# Side-chain substitutions in a minibinder against an Aquincola outer membrane β-barrel protein

Target sequence: MKKTAIAIATLAAALGAANASAQAYIGGGVSATRINVDCDGIQSCDKSDTGGKLYGGWGFGNGLSAELGYITFGKATASDSGASLDVKVHGFTVAAAYRAPIASSWGLTGRLGLASLKTKLSASAGGLSASDDERHTAPYFGVAADYAFTPALKLELSADFSRAKYDGEKAAVRSLGLGLRYDF

Starting binder, 66 residues: NPLFKYIAKFFIRILRKLLKEFKKYDPKKAEKYEKKLEKIVKKGNGDKEHVDDLKNLIEDVIFDDN

Predicted starting complex, target first:
């Protein structure tokens, strides 16, 4: 018991020390989203929604960092003649990020990596409702500008881009968001 | 109406998944339902009637009425 408690405390101290010396950051926000599906000839179609992201990163000291995140592109909906179809897209991201200062309180960030996106498709017609999902990995790209209130706390405006796929059909997904970033 | 085409494609995919699982339970009945599905797919043109035929087959498979 005492040896186990010492080992746990040592591991906790090591993780704490690594975090204290690390260039770690977290961020997140809300977004206006679009899932670019083909709505031609459909009576009611809404490609836009509210989404968001949450991300964490580890900087290497030179502006470059590794990021892991979660993003939702919200939902697209279509309805016509008593039938409806909903498409939801969300998933995980892994990316390299590069932040460059561009003015005294302003920074610019580029993100490039992969998104593991889950597409959930739900349909209703003639009183029957059914849903199904499919996960697809696609390229992920992001750009952001930030304003630093302090060296640690930043307001971030971001645009994020990827592509969803379901049953061989692809749709571009994008978001324009506003959020906060905290550098430890 | 292109929405019914999308829904038909989706219901066909759901039916194929259902029948794959049903085949583990009763392969002979699963083959019977698969033949019905292929007839509907061959005849269908992605209209409301096509979706209704697919809906009815889904219900038949789920409730499995002898």
């Amino acid at each position: 018991m005492k040896k186990t408690a010492i080992a746990i405390a040592t591991l906790a101290a090591a993780l704490g020390a690594a975090n204290a010396s690390a260039q770690a950051y977290i961020g997140g926000g809300v977004s206006a989203t679009r899932i670019n599906v083909d709505c031609d000839g459909i009576q009611s179609c809404d490609k836009s929604d509210t989404g968001g992201k949450l991300y964490g990163g580890w900087g290497f000291g030179n502006g470059l960092s590794a990021e892991l995140g979660y993003i939702t592109f919200g939902k697209a909906t279509a309805s016509d003649s008593g039938a409806s179809l909903d498409v939801k897209v969300h998933g995980f991201t892994v990316a390299a990020a590069y932040r460059a200062p561009i003015a005294s309180s302003w920074g610019l960030t580029g993100r490039l990596g992969l998104a593991s996106l889950k597409t959930k498709l739900s349909a209703s017609a003639g009183g029957l409702s059914a849903s199904d999902d499919e996960r697809h990995t696609a390229p992920y790209f992001g750009v952001a500008a930030d304003y630093a209130f302090t060296p640690a706390l930043k307001l971030e405006l971001s645009a994020d881009f990827s592509r969803a796929k379901y049953d061989g059909e692809k749709a571009a997904v994008r978001s324009l968001g506003l959020g906060l970033r905290y550098d430890f | 109406n292109p929405l019914f085409k999308y829904i038909a494609k989706f219901f066909i995919r759901i039916l194929r998944k259902l029948l794959k699982e049903f085949k583990k339970y009763d392969p002979k009945k699963a083959e019977k339902y698969e033949k019905k599905l292929e007839k509907i797919v061959k005849k269908g043109n992605g209209d409301k009637e096509h979706v209704d035929d697919l809906k009815n087959l889904i219900e038949d498979v789920i409730f499995d009425d002898n």

The site combines nonpolar strand residues of the target (Leu85, Leu121, Ala123, Ala125, Leu128), loops around Ile42 and Ser81, and an acidic patch (Asp132, Glu134, Asp167, Glu169). The binder lays helix 1 across it, with helix 3 near Leu128. All complexes are models, and every binding outcome is a prediction drawn from them.

Each design modifies the current lead, initially the starting binder, and is compared with it. Substituted residues belong to the binder, and the partners they contact to the target.

## Phe11→Met

Phe11, in helix 1, rests on Ala125 and Leu128. The methionine design underperforms greatly in silico and has no reliable pose. A flexible chain probably cannot replace the broad, rigid ring on this surface.

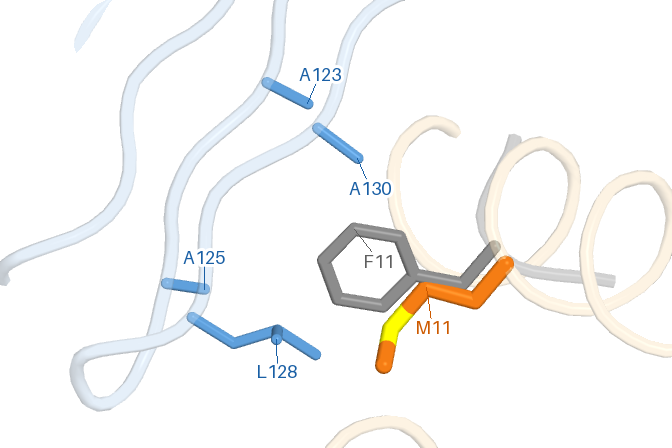
Phe11→Met near Ala125 and Leu128, with the old side chain gray, the new one orange and target residues blue. Each close-up shows one of several predicted models, with close polar atoms joined by dashes; the discussion ignores those that don't recur across predictions.

## Pro2→Phe + Leu3→Phe + Tyr6→Leu + Phe10→Val

Along helix 1, Pro2 touches Gly41, Leu3 lies among Ile42, Ala78 and Leu85, Tyr6 meets Ile42, and Phe10 covers Leu121, Ala123 and Tyr166. This design outperforms the start in silico and becomes the current lead.

Phe2 reaches Val37 and Asp38, Phe3 adds Ser84, Leu6 meets Leu85, Leu121 and Glu169, and Val10 keeps most of its predecessor's partners. The binder's Lys5 gains a salt bridge to Glu169. Redistributing bulk may seat the helix better, although no substitution can be credited alone.

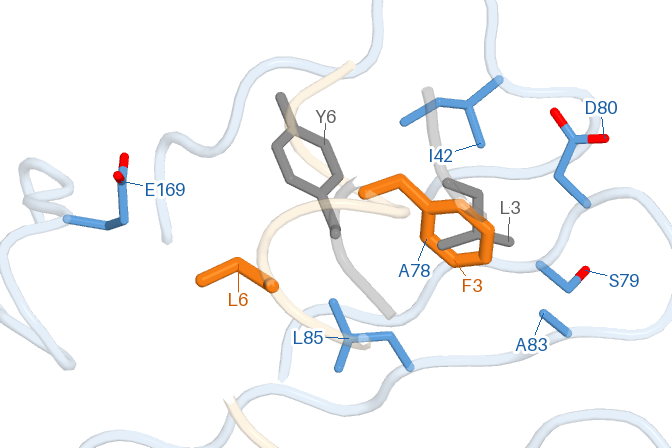
Leu3→Phe and Tyr6→Leu beside Ile42, Leu85 and Glu169.

## Phe2→Ile + Phe3→Trp + Phe4→Tyr + Val10→Phe

Phe2 lies on Val37, Phe3 on Ile42 and Leu85, and Val10 on Leu121, while Phe4 grazes Ser81. In silico the design underperforms badly, with no dependable placement. Enlarging positions 3 and 10 together may crowd the interface, though the starting binder accommodates Phe10.

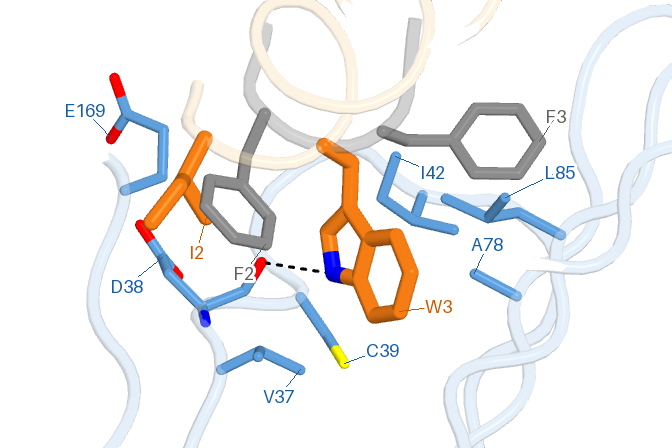
Phe3→Trp and Phe2→Ile near Val37, Ile42 and Leu85.

## Phe3→Asn + Lys5→His + Val10→Leu + Glu59→Ser

Phe3 and Val10 supply nonpolar packing, Lys5 pairs with Glu169, and Glu59 in helix 3 brushes Gly126. The design underperforms by a wide margin in silico. Its pose is uncertain, but asparagine offers less packing surface and mostly neutral histidine is a poor salt-bridge partner.

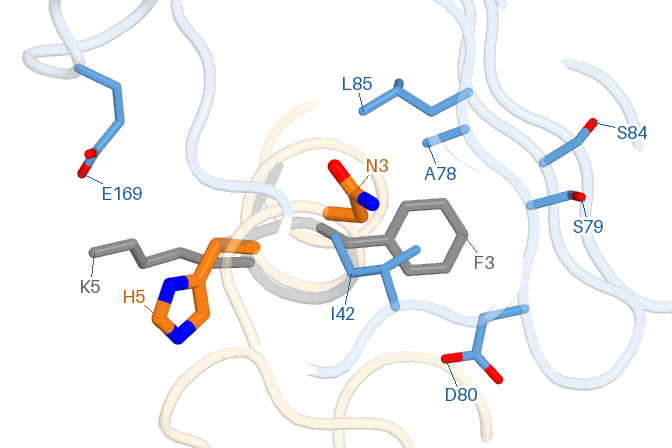
Phe3→Asn and Lys5→His, superposed on the earlier pose, near Ile42, Leu85 and Glu169.

## Asp52→Tyr

Asp52, in helix 3, has no lasting partner. Tyrosine outperforms it in silico and is carried forward. Tyr52 hydrogen-bonds to the backbone of Ser81 and Gly82 and leans on Ala125. Its length and hydroxyl-tipped ring appear to give helix 3 an additional anchor.

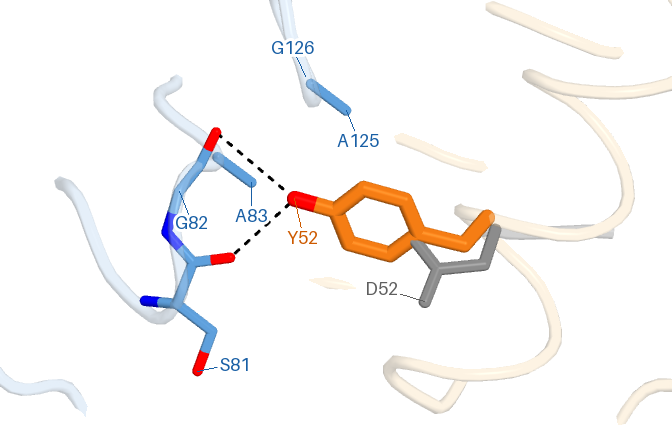
Asp52→Tyr beside Ser81, Gly82 and Ala125.

## Phe3→His + Phe4→Leu

Phe3 spans Ile42, Ala78 to Asp80, and Ala83 to Leu85, whereas Phe4 only skims the target. The design matches the current lead in silico and is not adopted. His3 retains Ile42, Ala78 and Leu85, which the binder's Phe2 now also touches, perhaps compensating for the smaller ring. Leu4 remains peripheral.

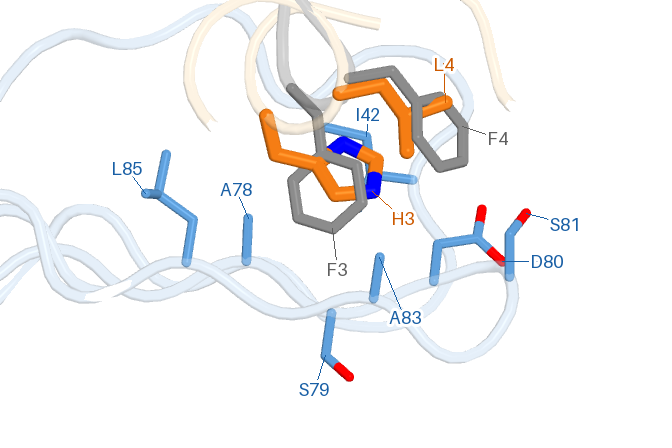
Phe3→His and Phe4→Leu near Ile42, Ala83 and Leu85.

## Gly46→Tyr + Lys55→Arg

Gly46 sits in a binder loop without steady contacts, and Lys55 in helix 3 lies against Ala125, Gly126 and Leu128. The pair outperforms the current lead in silico and is kept.

Arg55 hydrogen-bonds to the backbone of Ala125 and Gly126, a role suited to its guanidinium group, while Tyr46 finds no partner. Arginine is the likelier contributor, but its effect is not isolated.

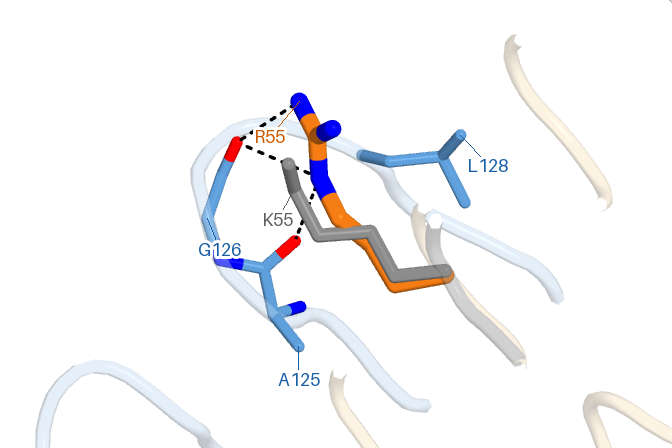
Lys55→Arg beside Ala125, Gly126 and Leu128.

## Phe3→Asn + Tyr52→Ser

Phe3 packs around Ile42 and Leu85, and Tyr52 bonds to the Ser81 loop. A large underperformance follows in silico, without a trustworthy pose. Both replacements are much smaller, so two anchors probably weaken at once.

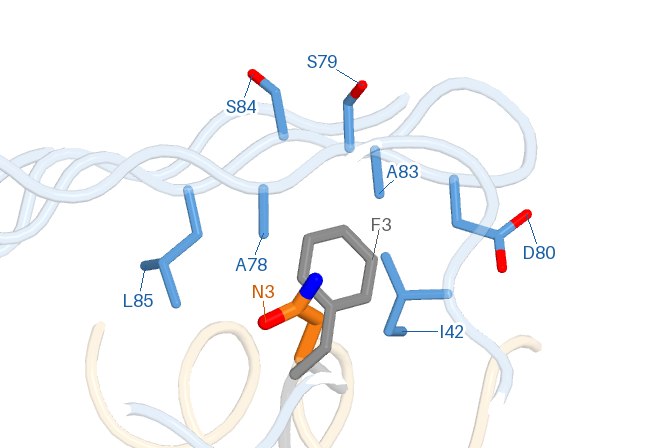
Phe3→Asn near Ile42, Ala78 and Leu85.

## Ile14→Val + Glu59→Met

Ile14 in helix 1 touches Ala130, and Glu59 now has no regular partner. The design performs on a par with the current lead in silico, and the lead stays. Val14 still reaches Ala130. Met59 gains Leu128, but the binder's Arg55 loses its bond to Ala125, possibly offsetting that gain.

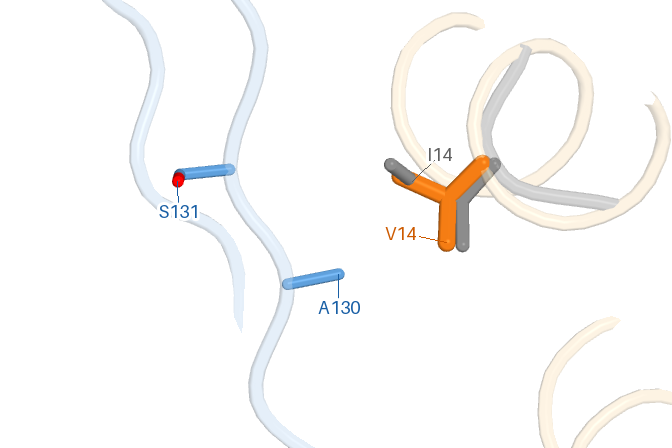
Ile14→Val beside Ala130 and Ser131.

## Val10→Ile + Arg55→Lys

Val10 sits among Leu121, Ala123, Ala130, Ser131 and Tyr166, while Arg55 grips the backbone at Ala125 and Gly126. Together the substitutions underperform severely in silico.

Ile10 loses Ala123 and Ser131, and Lys55 forms no backbone bonds. Elsewhere in the binder, Phe11 leaves Ala123 and Ser124, and Lys17 loses its salt bridge to Asp132. The extra methyl group may shift helix 1 just as helix 3 loosens.

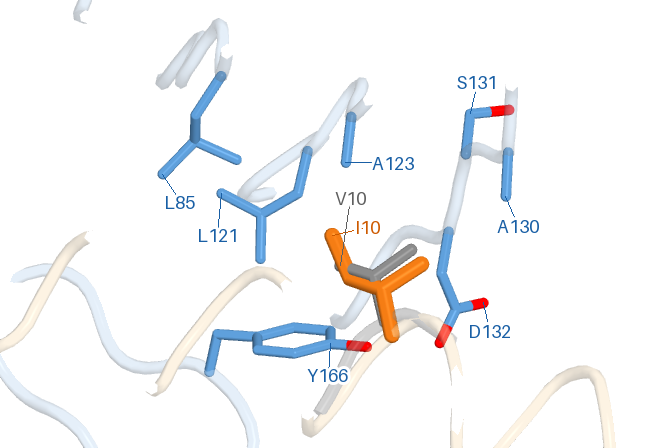
Val10→Ile among Leu121, Ala123, Ala130 and Tyr166.

## Phe3→Tyr + Ile7→Leu + Phe11→Ile + Ile14→Val

These residues form a stripe along helix 1, touching Ile42, Leu85, Ala123 to Ala125, and Ala130. In silico this design underperforms heavily, and no pose can be trusted. Loss of the Phe11 ring is a plausible cause given the methionine result, though the other substitutions may contribute.

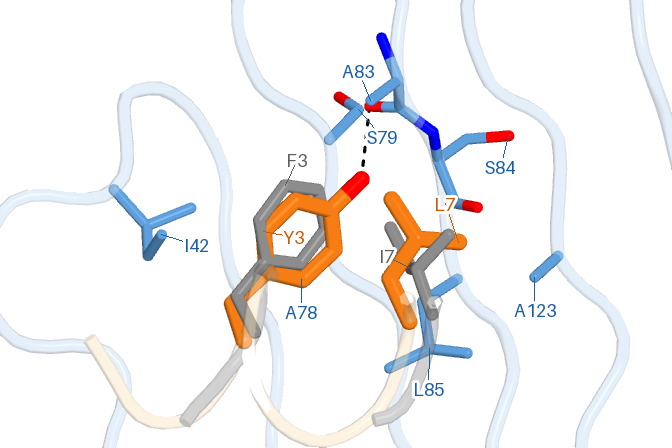
Phe3→Tyr and Ile7→Leu near Ile42, Leu85 and Ala123.

## Lys17→Glu + Ile58→Leu

Lys17 in helix 1 forms a salt bridge with Asp132, and Ile58 in helix 3 touches Leu128. Performance in silico is essentially unchanged, so neither is kept. Leu58 preserves its contact and Glu17 has none, suggesting that this outlying salt bridge is dispensable.

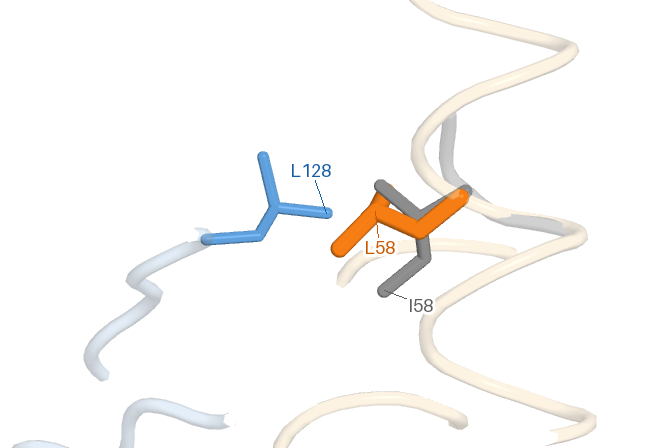
Ile58→Leu beside Leu128.

## Leu15→Gly

Leu15, in helix 1, makes no sustained target contact. Glycine comes out level in silico, leaving the current lead in place. It too has no partner, and the binder's Phe11 loses Leu128. Glycine generally destabilizes helices, but no clear cost appears here.

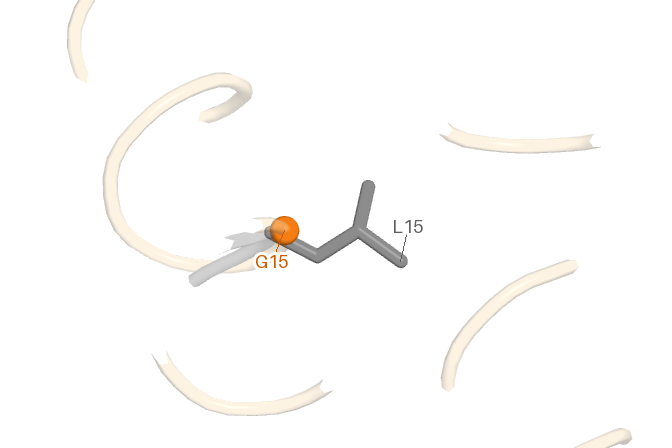
Leu15→Gly, with no target residue close enough to draw.

## Phe3→Glu + Ile14→Val + Tyr25→Lys + Ile62→Gln

Phe3 lies between Ile42 and Leu85, and Ile14 on Ala130. Tyr25 in helix 1 and Ile62 in helix 3 lack steady partners. The combination outperforms the current lead in silico and replaces it.

Glu3 still packs on Ile42, Ala78, Ser79 and Leu85, and hydrogen-bonds to the backbone of Asp80, despite that residue's nearby negative charge. The binder's Asn1 gains a backbone bond to Gly41. Val14 keeps Ala130, Gln62 grazes Leu128, and Lys25 has no partner. The new bonds may help, as may more polar residues at 25 and 62, but these effects cannot be separated.

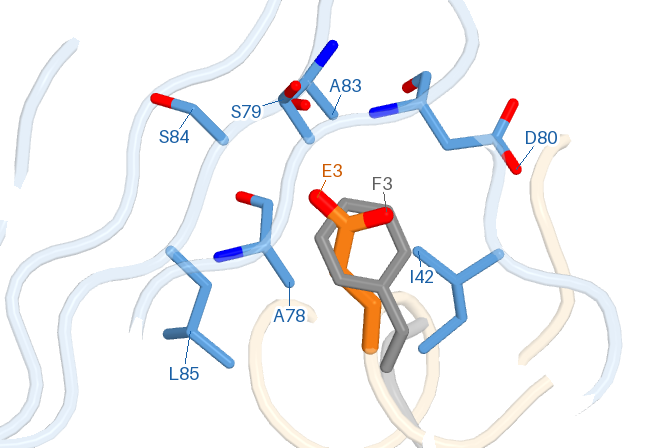
Phe3→Glu among Ile42, Ala78, Asp80 and Leu85.

## Glu3→Arg + Lys17→Tyr

Glu3 combines packing with its bond to Asp80, and Lys17 pairs with Asp132. The design underperforms sharply in silico.

Arg3 forms a salt bridge with Asp80 but gives up Ala78, Ser79 and Leu85, and the binder's Asn1 loses its contacts. Tyr17 has no partner. Because Lys17 was replaced earlier without evident cost, arginine is the stronger suspect: fit seems to matter more here than complementary charge.

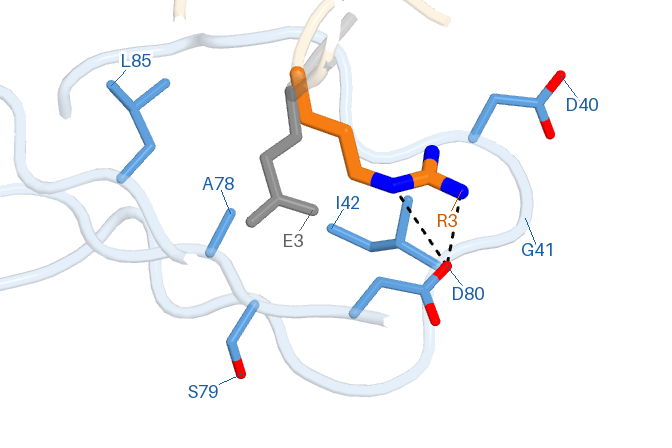
Glu3→Arg near Ile42, Asp80 and Leu85.

## Phe11→Ser + Ile58→Val

Phe11 covers Ala123 to Ala125, Leu128 and Ala130, and Ile58 also meets Leu128. With both shortened, the design greatly underperforms in silico and cannot be placed reliably. Serine presumably leaves much of this nonpolar patch uncovered.

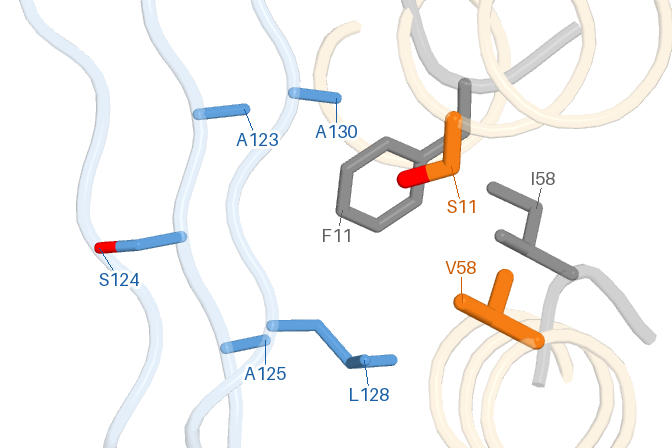
Phe11→Ser and Ile58→Val near Ala125, Leu128 and Ala130.

## Glu3→Asp + Lys9→Leu + Phe11→Tyr + Arg13→Ile

Glu3 and Phe11 hold the contacts just described. In helix 1, Lys9 forms a salt bridge with Glu169, and Arg13 with Asp132, Glu134 and Asp167. The result is a large underperformance in silico, with an altered pose.

Asp3 touches Gly41 and remains near the charge of Asp80, without the backbone bond. Leu9 has no partner, Tyr11 keeps only Ala125 and Leu128, and Ile13 moves to Leu121 and Ala123. Losing these salt bridges may free the helix to shift.

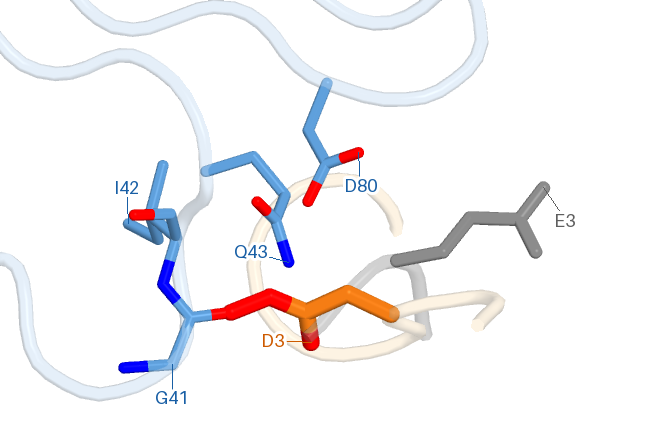
Glu3→Asp near Gly41, Ile42 and Asp80, with the old binder superposed on the new pose.

## Phe4→Ile + Val10→Leu + Arg13→Lys + Arg55→Lys

Phe4 touches Asp80 and Ser81, Val10 rests on Leu121 and Ala123, Arg13 engages the acidic patch, and Arg55 bonds to Ala125 and Gly126. Though chemically conservative, the set underperforms drastically in silico and yields no credible pose. Lysine keeps arginine's charge but not its spread of hydrogen-bond donors, and leucine may fit position 10 poorly.

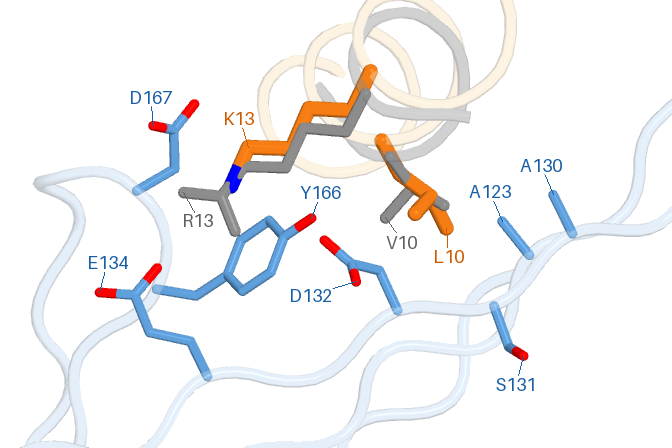
Val10→Leu and Arg13→Lys near Ala123, Asp132, Glu134 and Asp167.

## The final design

The best design is the lead established by Phe3→Glu + Ile14→Val + Tyr25→Lys + Ile62→Gln. It also carries Phe2, Leu6, Val10, Tyr46, Tyr52 and Arg55. In silico it far outperforms the start, and its interface is predicted with confidence.

Final sequence: NFEFKLIAKVFIRVLRKLLKEFKKKDPKKAEKYEKKLEKIVKKGNYDKEHVYDLRNLIEDVQFDDN

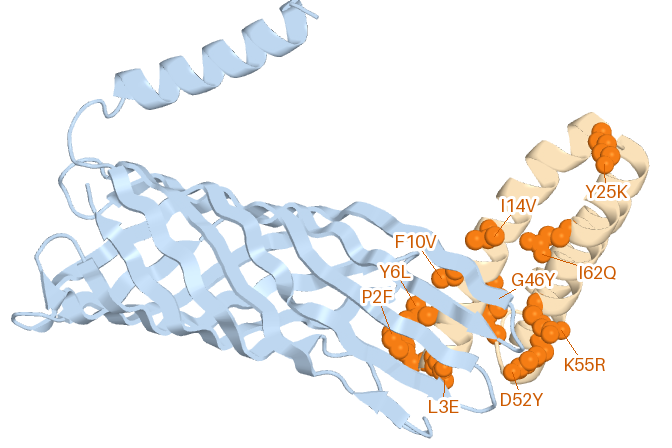
The final complex, with the target pale blue, the binder pale orange and side chains that differ from the start as orange spheres.

## What the target favors

The predictions favor a nonpolar face on helix 1, with binder Leu6, Ile7, a compact Val10 and an aromatic Phe11 covering the target from Leu85 and Leu121 to Ala130. Binder position 3 suits a side chain that packs on the target's Ile42, Ala78 and Leu85, as leucine, phenylalanine, histidine and glutamate all do.

The binder's Lys5, Lys9 and Arg13 complement the acidic patch. On helix 3, the models favor Tyr52 and Arg55, which reach the target backbone at Ser81–Gly82 and Ala125–Gly126. Binder positions 14, 15 and 17 appear more tolerant.

The clearest thing to avoid is replacing Phe11. The predictions also disfavor designs with asparagine, aspartate, arginine, tyrosine or tryptophan at position 3, enlargement of Val10, or loss of Arg13 or Arg55, although these were tested only alongside other substitutions.